# Editing a nanobody against sirohydrochlorin cobaltochelatase

A cysteine set in a helix, close to a valine and an alanine, is the most distinctive residue of this site on sirohydrochlorin cobaltochelatase from Pseudomonadota. The binder is a nanobody, numbered sequentially along its chain. Every structure and binding effect described here comes from computation, with nothing measured.

Target sequence: MTHDRAVVLFGHGARDPAWAQPMERVRDTLRALAPELGVELAFLEFLAPTLDEAIDALVAHGARRIVIVPMFIARGGHLKNDLPKLVAAACERHPGCEIVQVLAVGEAEPVVAAMASYARQCAMEGDG

Starting nanobody: QVQLVESGGGPVEAGGSLRLSCAASGRTSDYHAMAWFRQAPGKEREFLSVLDLIADTTSIADSVKGRFTMSRDPAKITVYLQMNGLKPEDTAVYYCAAARAWSYRSYNLEGFYEDWGQGTQVTVSS

Co-folded model of the target and the binder:
């Protein structure tokens, strides 16, 4: 299956593969909502694929526009130091593909609202 | 609600210099790109420069390279455009723009930007 548009859900990774389970749930949910999108995970460390590997595979399968969604609460050192370099290198390897880095999920308004609603719900349960 | 406000425009003689500034207010800490564009009467908006606020790097359009320099105030979300060797053809309204995304292919396109200032007029006389 070829996809002209794709999303990479980019996370840090960890030695324990279970760390990625929430990201896998997001991937599967997004694939069901938008089967026309290529959706892949990628990791900075410890887990496969790396960002480079995920981007290269998506382009090989027809992607001409890739959105990188950083799966982070906030903009930290990795998003400031590592991700721009990886994105720049990918752009040079793939001049026919537009690669866009968007806000980290923790900075997106719908996610902020959902996290606040969840926290409020937890605080109100059991009304002590 | 974000507001971008340009200042520093005005009349200037050919060969002169101006420094434009763009101050951002509101929720602006997550900006990734800030850029300068200009629009001369009857023409499309022209990309001039962009600052990658995360990598702290700039790109300048070839048409103004060597004459225009973009910089930022490290303490706040304010960017500057230093314009030297001004020519009558630099006469235009100058716009500041900002986006919360980054694309190496699209940073020079006006449609890439989410927030825009109202512009400041630069008029270069001979």
């Amino acid at each position: 299956m070829t996809h002209d548009r794709a999303v990479v859900l980019f996370g840090h990774g960890a030695r324990d593969p279970a760390w990625a389970q929430p990201m896998e749930r997001v991937r599967d949910t997004l694939r069901a909502l938008a089967p026309e999108l290529g959706v892949e995970l990628a990791f900075l460390e410890f887990l496969a694929p790396t960002l480079d590997e995920a981007i290269d595979a998506l382009v090989a399968h027809g992607a001409r526009r890739i959105v990188i969604v950083p799966m982070f609460i906030a903009r930290g050192g990795h998003l400031k130091n590592d991700l721009p370099k990886l994105v720049a290198a990918a752009c040079e390897r793939h001049p026919g593909c537009e690669i866009v880095q968007v806000l980290a999920v923790g900075e997106a308004e719908p996610v902020v609202a959902a996290m606040a609603s969840y926290a409020r719900q937890c605080a109100m349960e059991g009304d002590g | 609600q974000v507001q971008l406000v340009e200042s520093g425009g005005g009349p200037v003689e050919a060969g002169g210099s101006l420094r434009l500034s763009c101050a951002a207010s509101g929720r602006t800490s997550d900006y990734h790109a800030m850029a300068w564009f200009r629009q001369a009467p009857g023409k499309e908006r022209e990309f001039l420069s962009v600052l990658d606020l995360i990598a702290d790097t700039t790109s300048i359009a070839d048409s103004v390279k060597g004459r225009f320099t973009m910089s930022r105030d490290p303490a706040k979300i304010t960017v500057y455009l230093q314009m030297n060797g001004l020519k009558p053809e630099d006469t235009a309204v100058y716009y500041c723009a900002a986006a919360r995304a980054w694309s190496y292919r699209s940073y020079n396109l006006e449609g890439f930007y989410e927030d825009w200032g109202q512009g400041t007029q630069v008029t270069v006389s001979s």

Each mutant is made from, and compared with, the best design so far, called the parent sequence.

## 1. R27->V + I54->V

When you put R27->V + I54->V into the binder, predicted affinity for the target falls sharply. In the parent sequence, R27 of CDR1 forms a salt bridge with target E109, and I54 of CDR2 rests against target R75 and K80. The valines remove a charge and shorten both side chains. The mutant has no reliable pose, and the two effects cannot be separated.

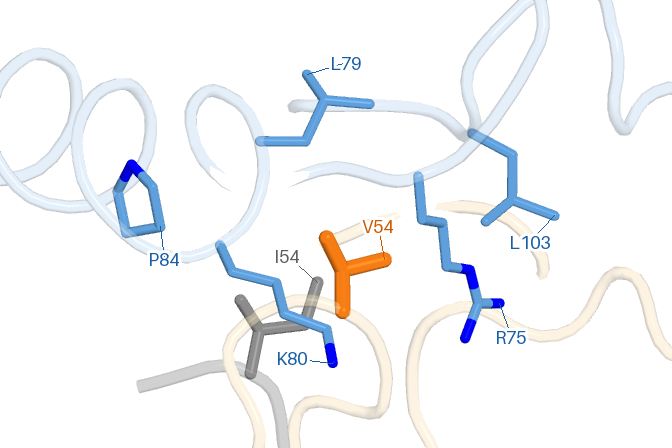
I54->V near target R75, L79, K80, P84 and L103, with the old side chain gray, the new one orange and target residues blue. Each close-up shows one of several predicted models, with close polar atoms joined by dashes; a bond that most other predictions lack is treated as absent in the text.

## 2. A101->P + R105->V

After A101->P + R105->V, the binder shows a large predicted loss in affinity. In CDR3, A101 only grazes the target strand, while R105 hydrogen-bonds to the backbone of target P95 and G96. Valine's side chain cannot make those bonds, and proline may distort the loop beside binder W102, which pairs backbone to backbone with target Q101. No trustworthy pose emerges to test either idea.

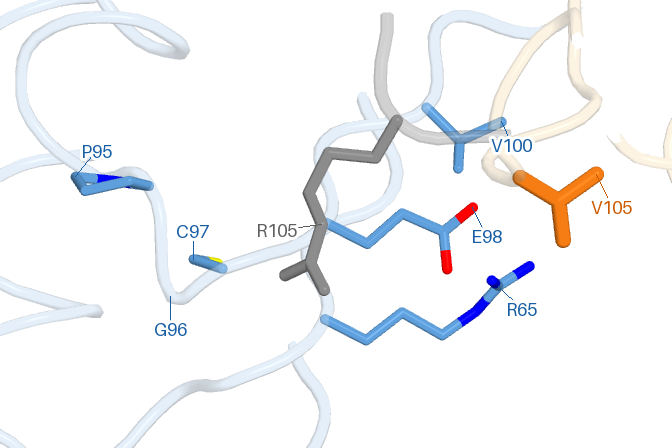
R105->V near target P95, G96, C97 and E98, with the mutant laid onto the earlier design's pose.

## 3. I54->M + S106->R

The modelled interaction between the target and the I54->M + S106->R mutant suffers badly. Methionine replaces a branched side chain with a flexible one beside target R75 and K80. In CDR3, S106 hydrogen-bonds to target E98. Arginine complements that charge but may be too long for the spacing, though the pose is too uncertain to tell.

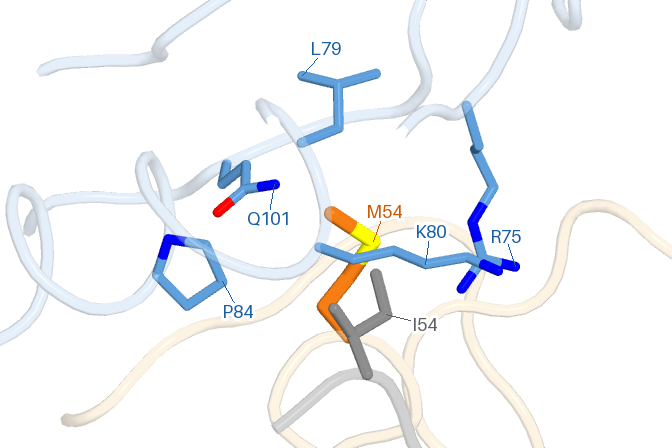
I54->M near target R75, L79, K80, P84 and Q101.

## 4. Y31->W + S106->N

With Y31->W + S106->N in the binder, predicted affinity falls. Y31 of CDR1 bonds to target R75 through the backbone, so a bigger ring offers no obvious gain. Asparagine could still donate a hydrogen bond to target E98, but with different geometry from serine. The new contacts are unresolved.

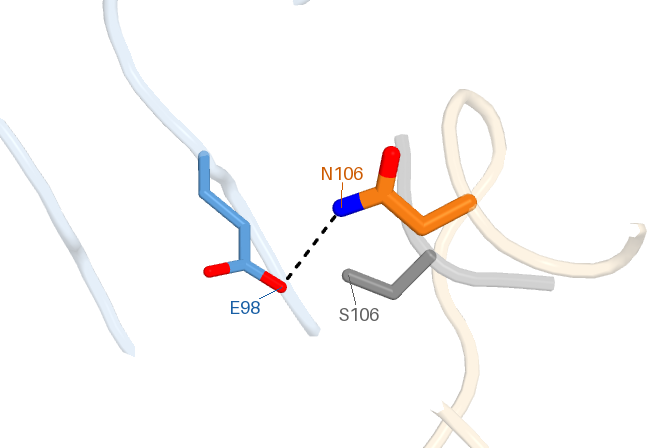
S106->N beside target E98.

## 5. Y104->W

After Y104->W, computed affinity drops far below that of the parent sequence, which is still the starting design. Y104 of CDR3 lies on the helical patch formed by target V87, A88 and C91. The mutant cannot be placed reliably, but this lone edit suggests that the patch suits tyrosine's particular size and shape.

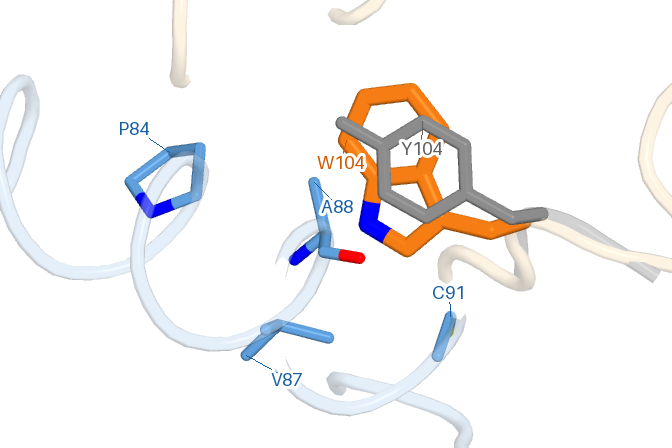
Y104->W against target P84, V87, A88 and C91.

## 6. R27->H + Y104->M

The predicted interaction with the R27->H + Y104->M mutant suffers heavily, and no dependable pose remains. Histidine is shorter than arginine and mostly neutral, a weak substitute in the salt bridge to target E109. Methionine keeps position 104 hydrophobic but takes the flat ring off the target helix. Either edit could be responsible.

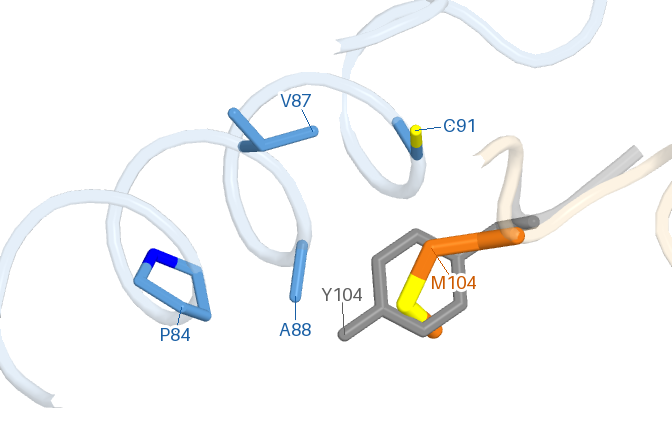
Y104->M against target P84, V87, A88 and C91.

## 7. Y104->D

When you put Y104->D into the binder, predicted affinity falls. A short, charged side chain is presumably a poor cover for target V87, A88 and C91. The binding mode is again uncertain, so contacts cannot explain why the loss is milder than with tryptophan.

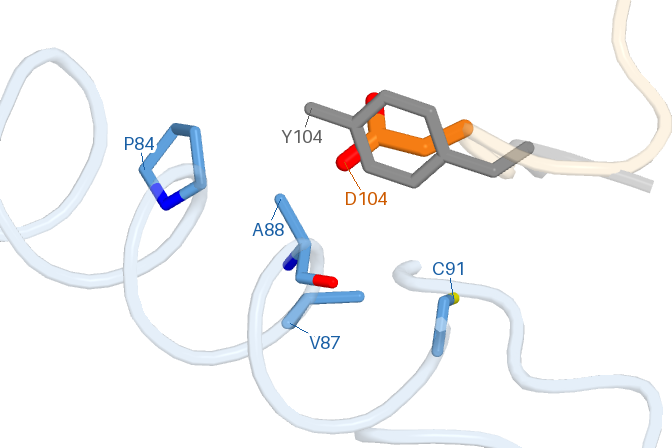
Y104->D against target P84, V87, A88 and C91.

## 8. H32->F + D56->E

After H32->F + D56->E, the binder shows a predicted gain in affinity. In CDR1, H32 lies against target Q101, whereas F32 also covers V102 and L103, a largely nonpolar stretch that suits phenylalanine. In CDR2, D56 has no lasting contact, but the longer E56 forms a salt bridge with target K80. Both edits plausibly help.

Elsewhere, binder I54 reaches target L103, and binder Y104 and R105 gain hydrogen bonds to the backbone of target P84 and C91, respectively. Binder R27 loses its salt bridge, D30 its packing against target L103, and Y31 its bond to target R75. This mutant becomes the parent sequence.

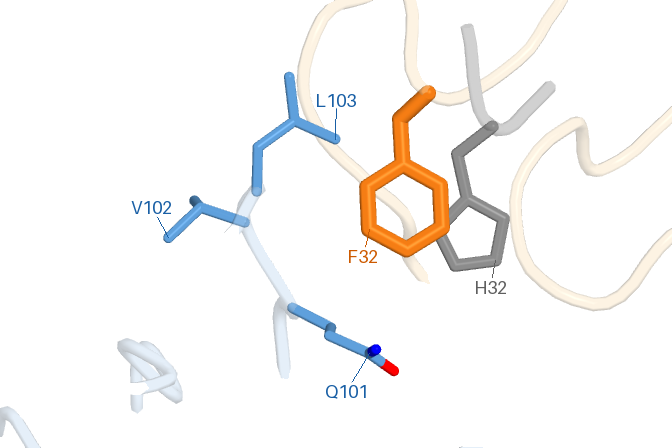
H32->F against target Q101, V102 and L103.

## 9. L53->F

The modelled interaction with the L53->F mutant benefits. Leucine and phenylalanine at this CDR2 position both just brush target R75, so the contacts do not explain the gain. The edit is carried forward.

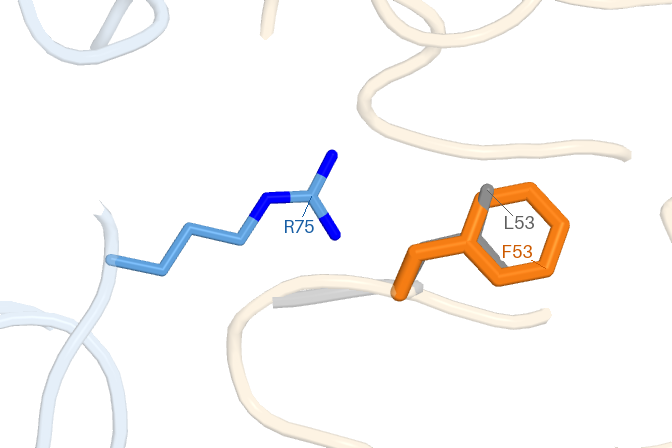
L53->F near target R75.

## 10. S29->H + D30->E

Put S29->H + D30->E into the binder and predicted affinity rises. In CDR1, S29 by now only skims target R75, L103 and E107, while H29 hydrogen-bonds to target E109. Position 30 stays at the margin with either acid. Histidine's longer reach is a plausible cause, though neither edit is tested alone. Both join the parent sequence.

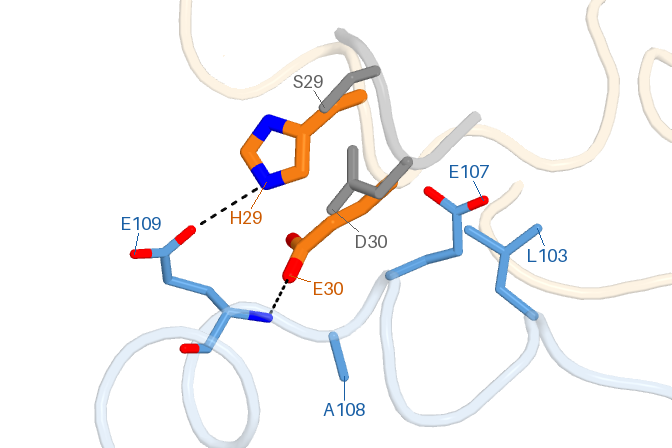
S29->H + D30->E near target L103, E107, A108 and E109.

## 11. Y31->I + I54->V

After Y31->I + I54->V, the binder shows a steep predicted loss in affinity. Position 31 gives up its faint contact with target R75 and L103. Binder I54 sits against target R75, L79 and L103, but V54 lies on P84 instead. Binder H29 loses its bond to target E109, and F32 trades target Q101 for R75. The nanobody seems to have shifted, and its new contacts apparently do not compensate.

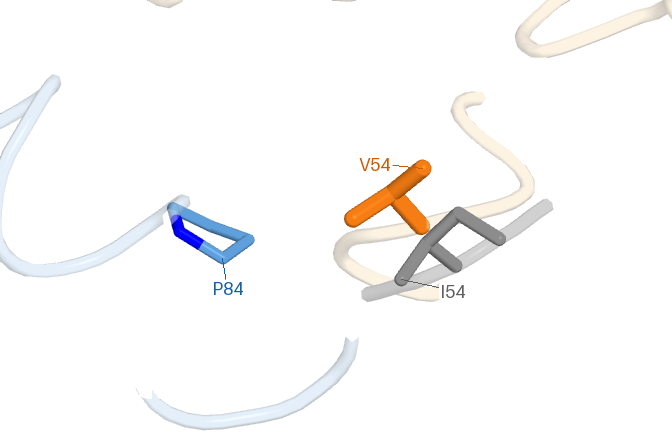
I54->V near target P84, with the old binder laid onto the new pose.

## 12. I54->V + G111->E

The computed interaction with the I54->V + G111->E mutant suffers greatly. Position 111 in CDR3 has no stable target contact before or after, yet much the same shift appears. V54 moves to target P84, and binder H29 and F32 let go of target E109 and Q101, although R27 regains its salt bridge. Replacing glycine may restrict the loop's shape.

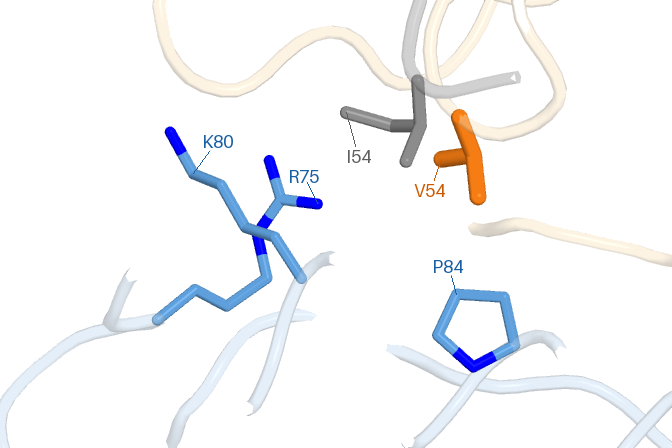
I54->V near target R75, K80 and P84, with the old binder laid onto the new pose.

## 13. I54->V + N108->G

When you put I54->V + N108->G into the binder, predicted affinity falls a long way. Valine trims the side chain facing target R75, L79 and L103, while N108 of CDR3 has no persistent contact to lose. Glycine could loosen the loop, but without a credible pose this is conjecture.

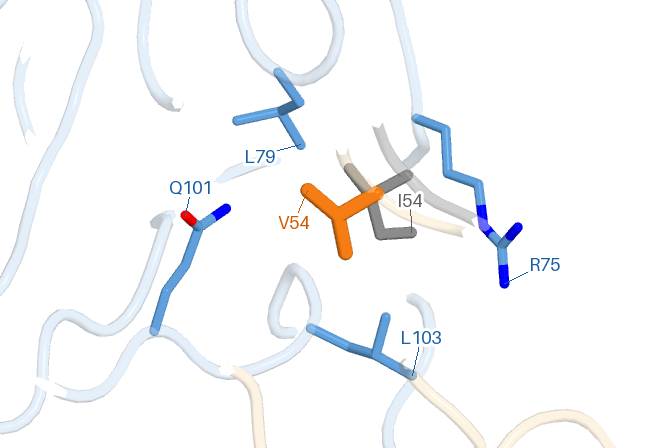
I54->V near target R75, L79, Q101 and L103, with the mutant laid onto the earlier design's pose.

## 14. I54->V

After I54->V alone, the binder shows rough parity with the parent sequence in predicted affinity. Valine keeps the contact with target L79 and gives up R75 and L103, apparently at little cost. The losses in mutants 11 to 13 therefore probably arise from the accompanying edits, alone or combined with valine. The parent sequence retains isoleucine.

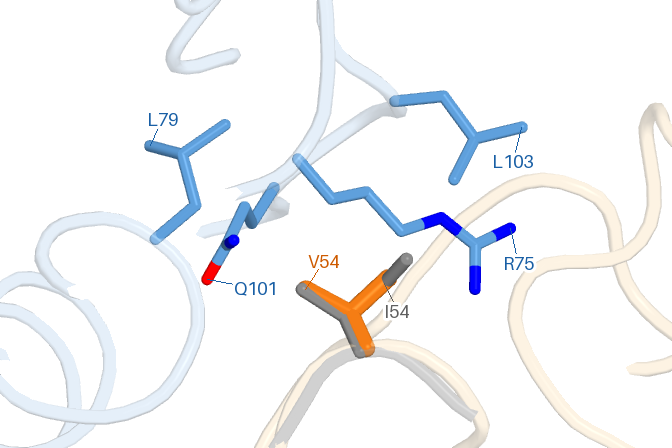
I54->V near target R75, L79, Q101 and L103.

## 15. A55->Y + S106->T

The modelled interaction with the A55->Y + S106->T mutant suffers severely. A55 of CDR2 rests on target P84, and tyrosine adds contact with K80 and a hydrogen bond to Q101. T106 keeps the bond to target E98. However, binder I54 leaves target L79, E56 loses its packing against target K80, and S103 loses its bond to target E98. The added bulk may displace these neighbours.

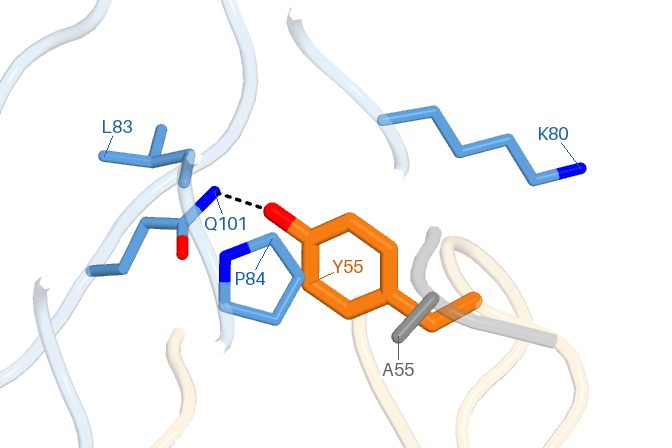
A55->Y near target K80, L83, P84 and Q101.

## 16. E110->P

With E110->P in the binder, predicted affinity falls sharply. Neither residue makes steady contact with the target from this CDR3 position, and binder R27 even recovers its salt bridge to target E109. The contacts do not account for the loss, but proline may strain the loop.

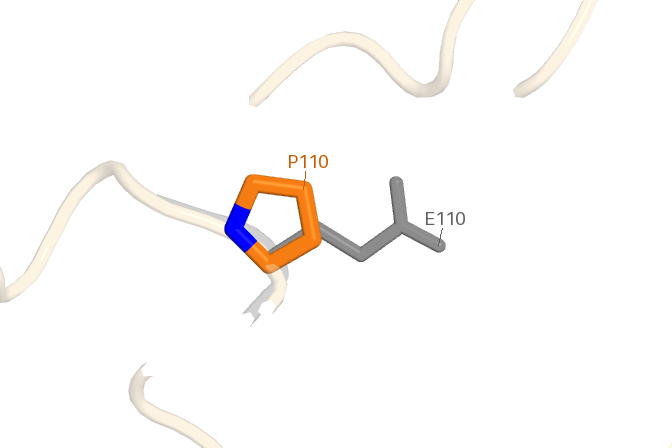
E110->P, with no target residue close enough to be drawn.

## 17. H29->N + R105->V

After H29->N + R105->V, the binder shows a large predicted loss in affinity and cannot be positioned with confidence. Asparagine may not reproduce the bond from H29 to target E109. Valine removes the side chain with which R105 lies on target P95 and reaches the backbone of C91 and H94. Both mutants containing R105->V fare badly, but neither isolates it.

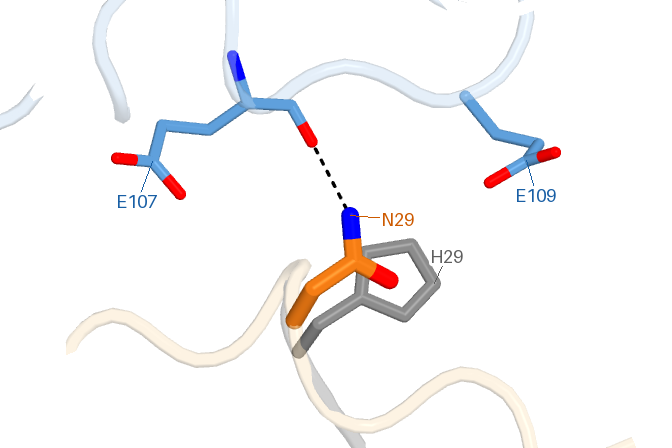
H29->N near target E107 and E109.

## What this target wants

The best design is mutant 10, carrying S29->H + D30->E + H32->F + L53->F + D56->E. It is predicted to bind far better than the start, with a confidently modelled interface.

Final nanobody: QVQLVESGGGPVEAGGSLRLSCAASGRTHEYFAMAWFRQAPGKEREFLSVLDFIAETTSIADSVKGRFTMSRDPAKITVYLQMNGLKPEDTAVYYCAAARAWSYRSYNLEGFYEDWGQGTQVTVSS

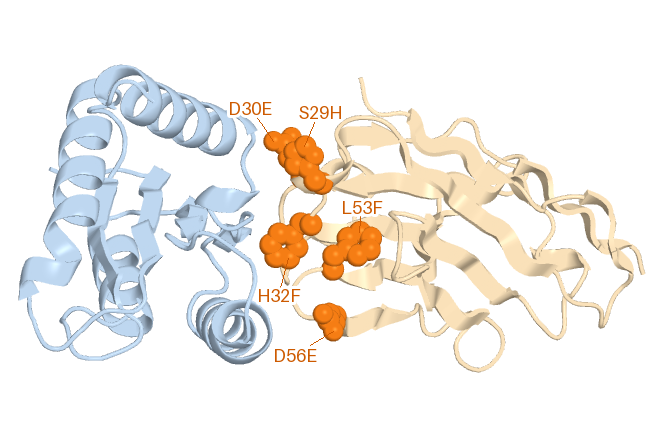
The whole final complex, with the target pale blue, the binder pale orange and side chains that differ from the start as orange spheres.

The predictions favor keeping CDR3 intact. Binder W102 pairs with the backbone of target Q101, and the small hydroxyls of S103 and S106 meet target E98. Y104 covers target V87, A88 and C91, and R105 supplies long-reaching hydrogen bonds to the backbone of target C91 and H94.

In CDR1, they favor phenylalanine at 32 over target Q101 to L103, with H29 and R27 beside target E109. In CDR2, they favor phenylalanine at 53, isoleucine or valine at 54 against target L79, a small residue at 55 on target P84, and glutamate at 56 to reach target K80.

The clearest things to avoid are tryptophan or aspartate at binder position 104 and proline at 110. Paired edits also argue for caution in replacing binder Y31, R105, N108 or G111, or adding bulk at 55 or 106. Even CDR3 positions that make no steady contact with the target can matter to the predicted fit.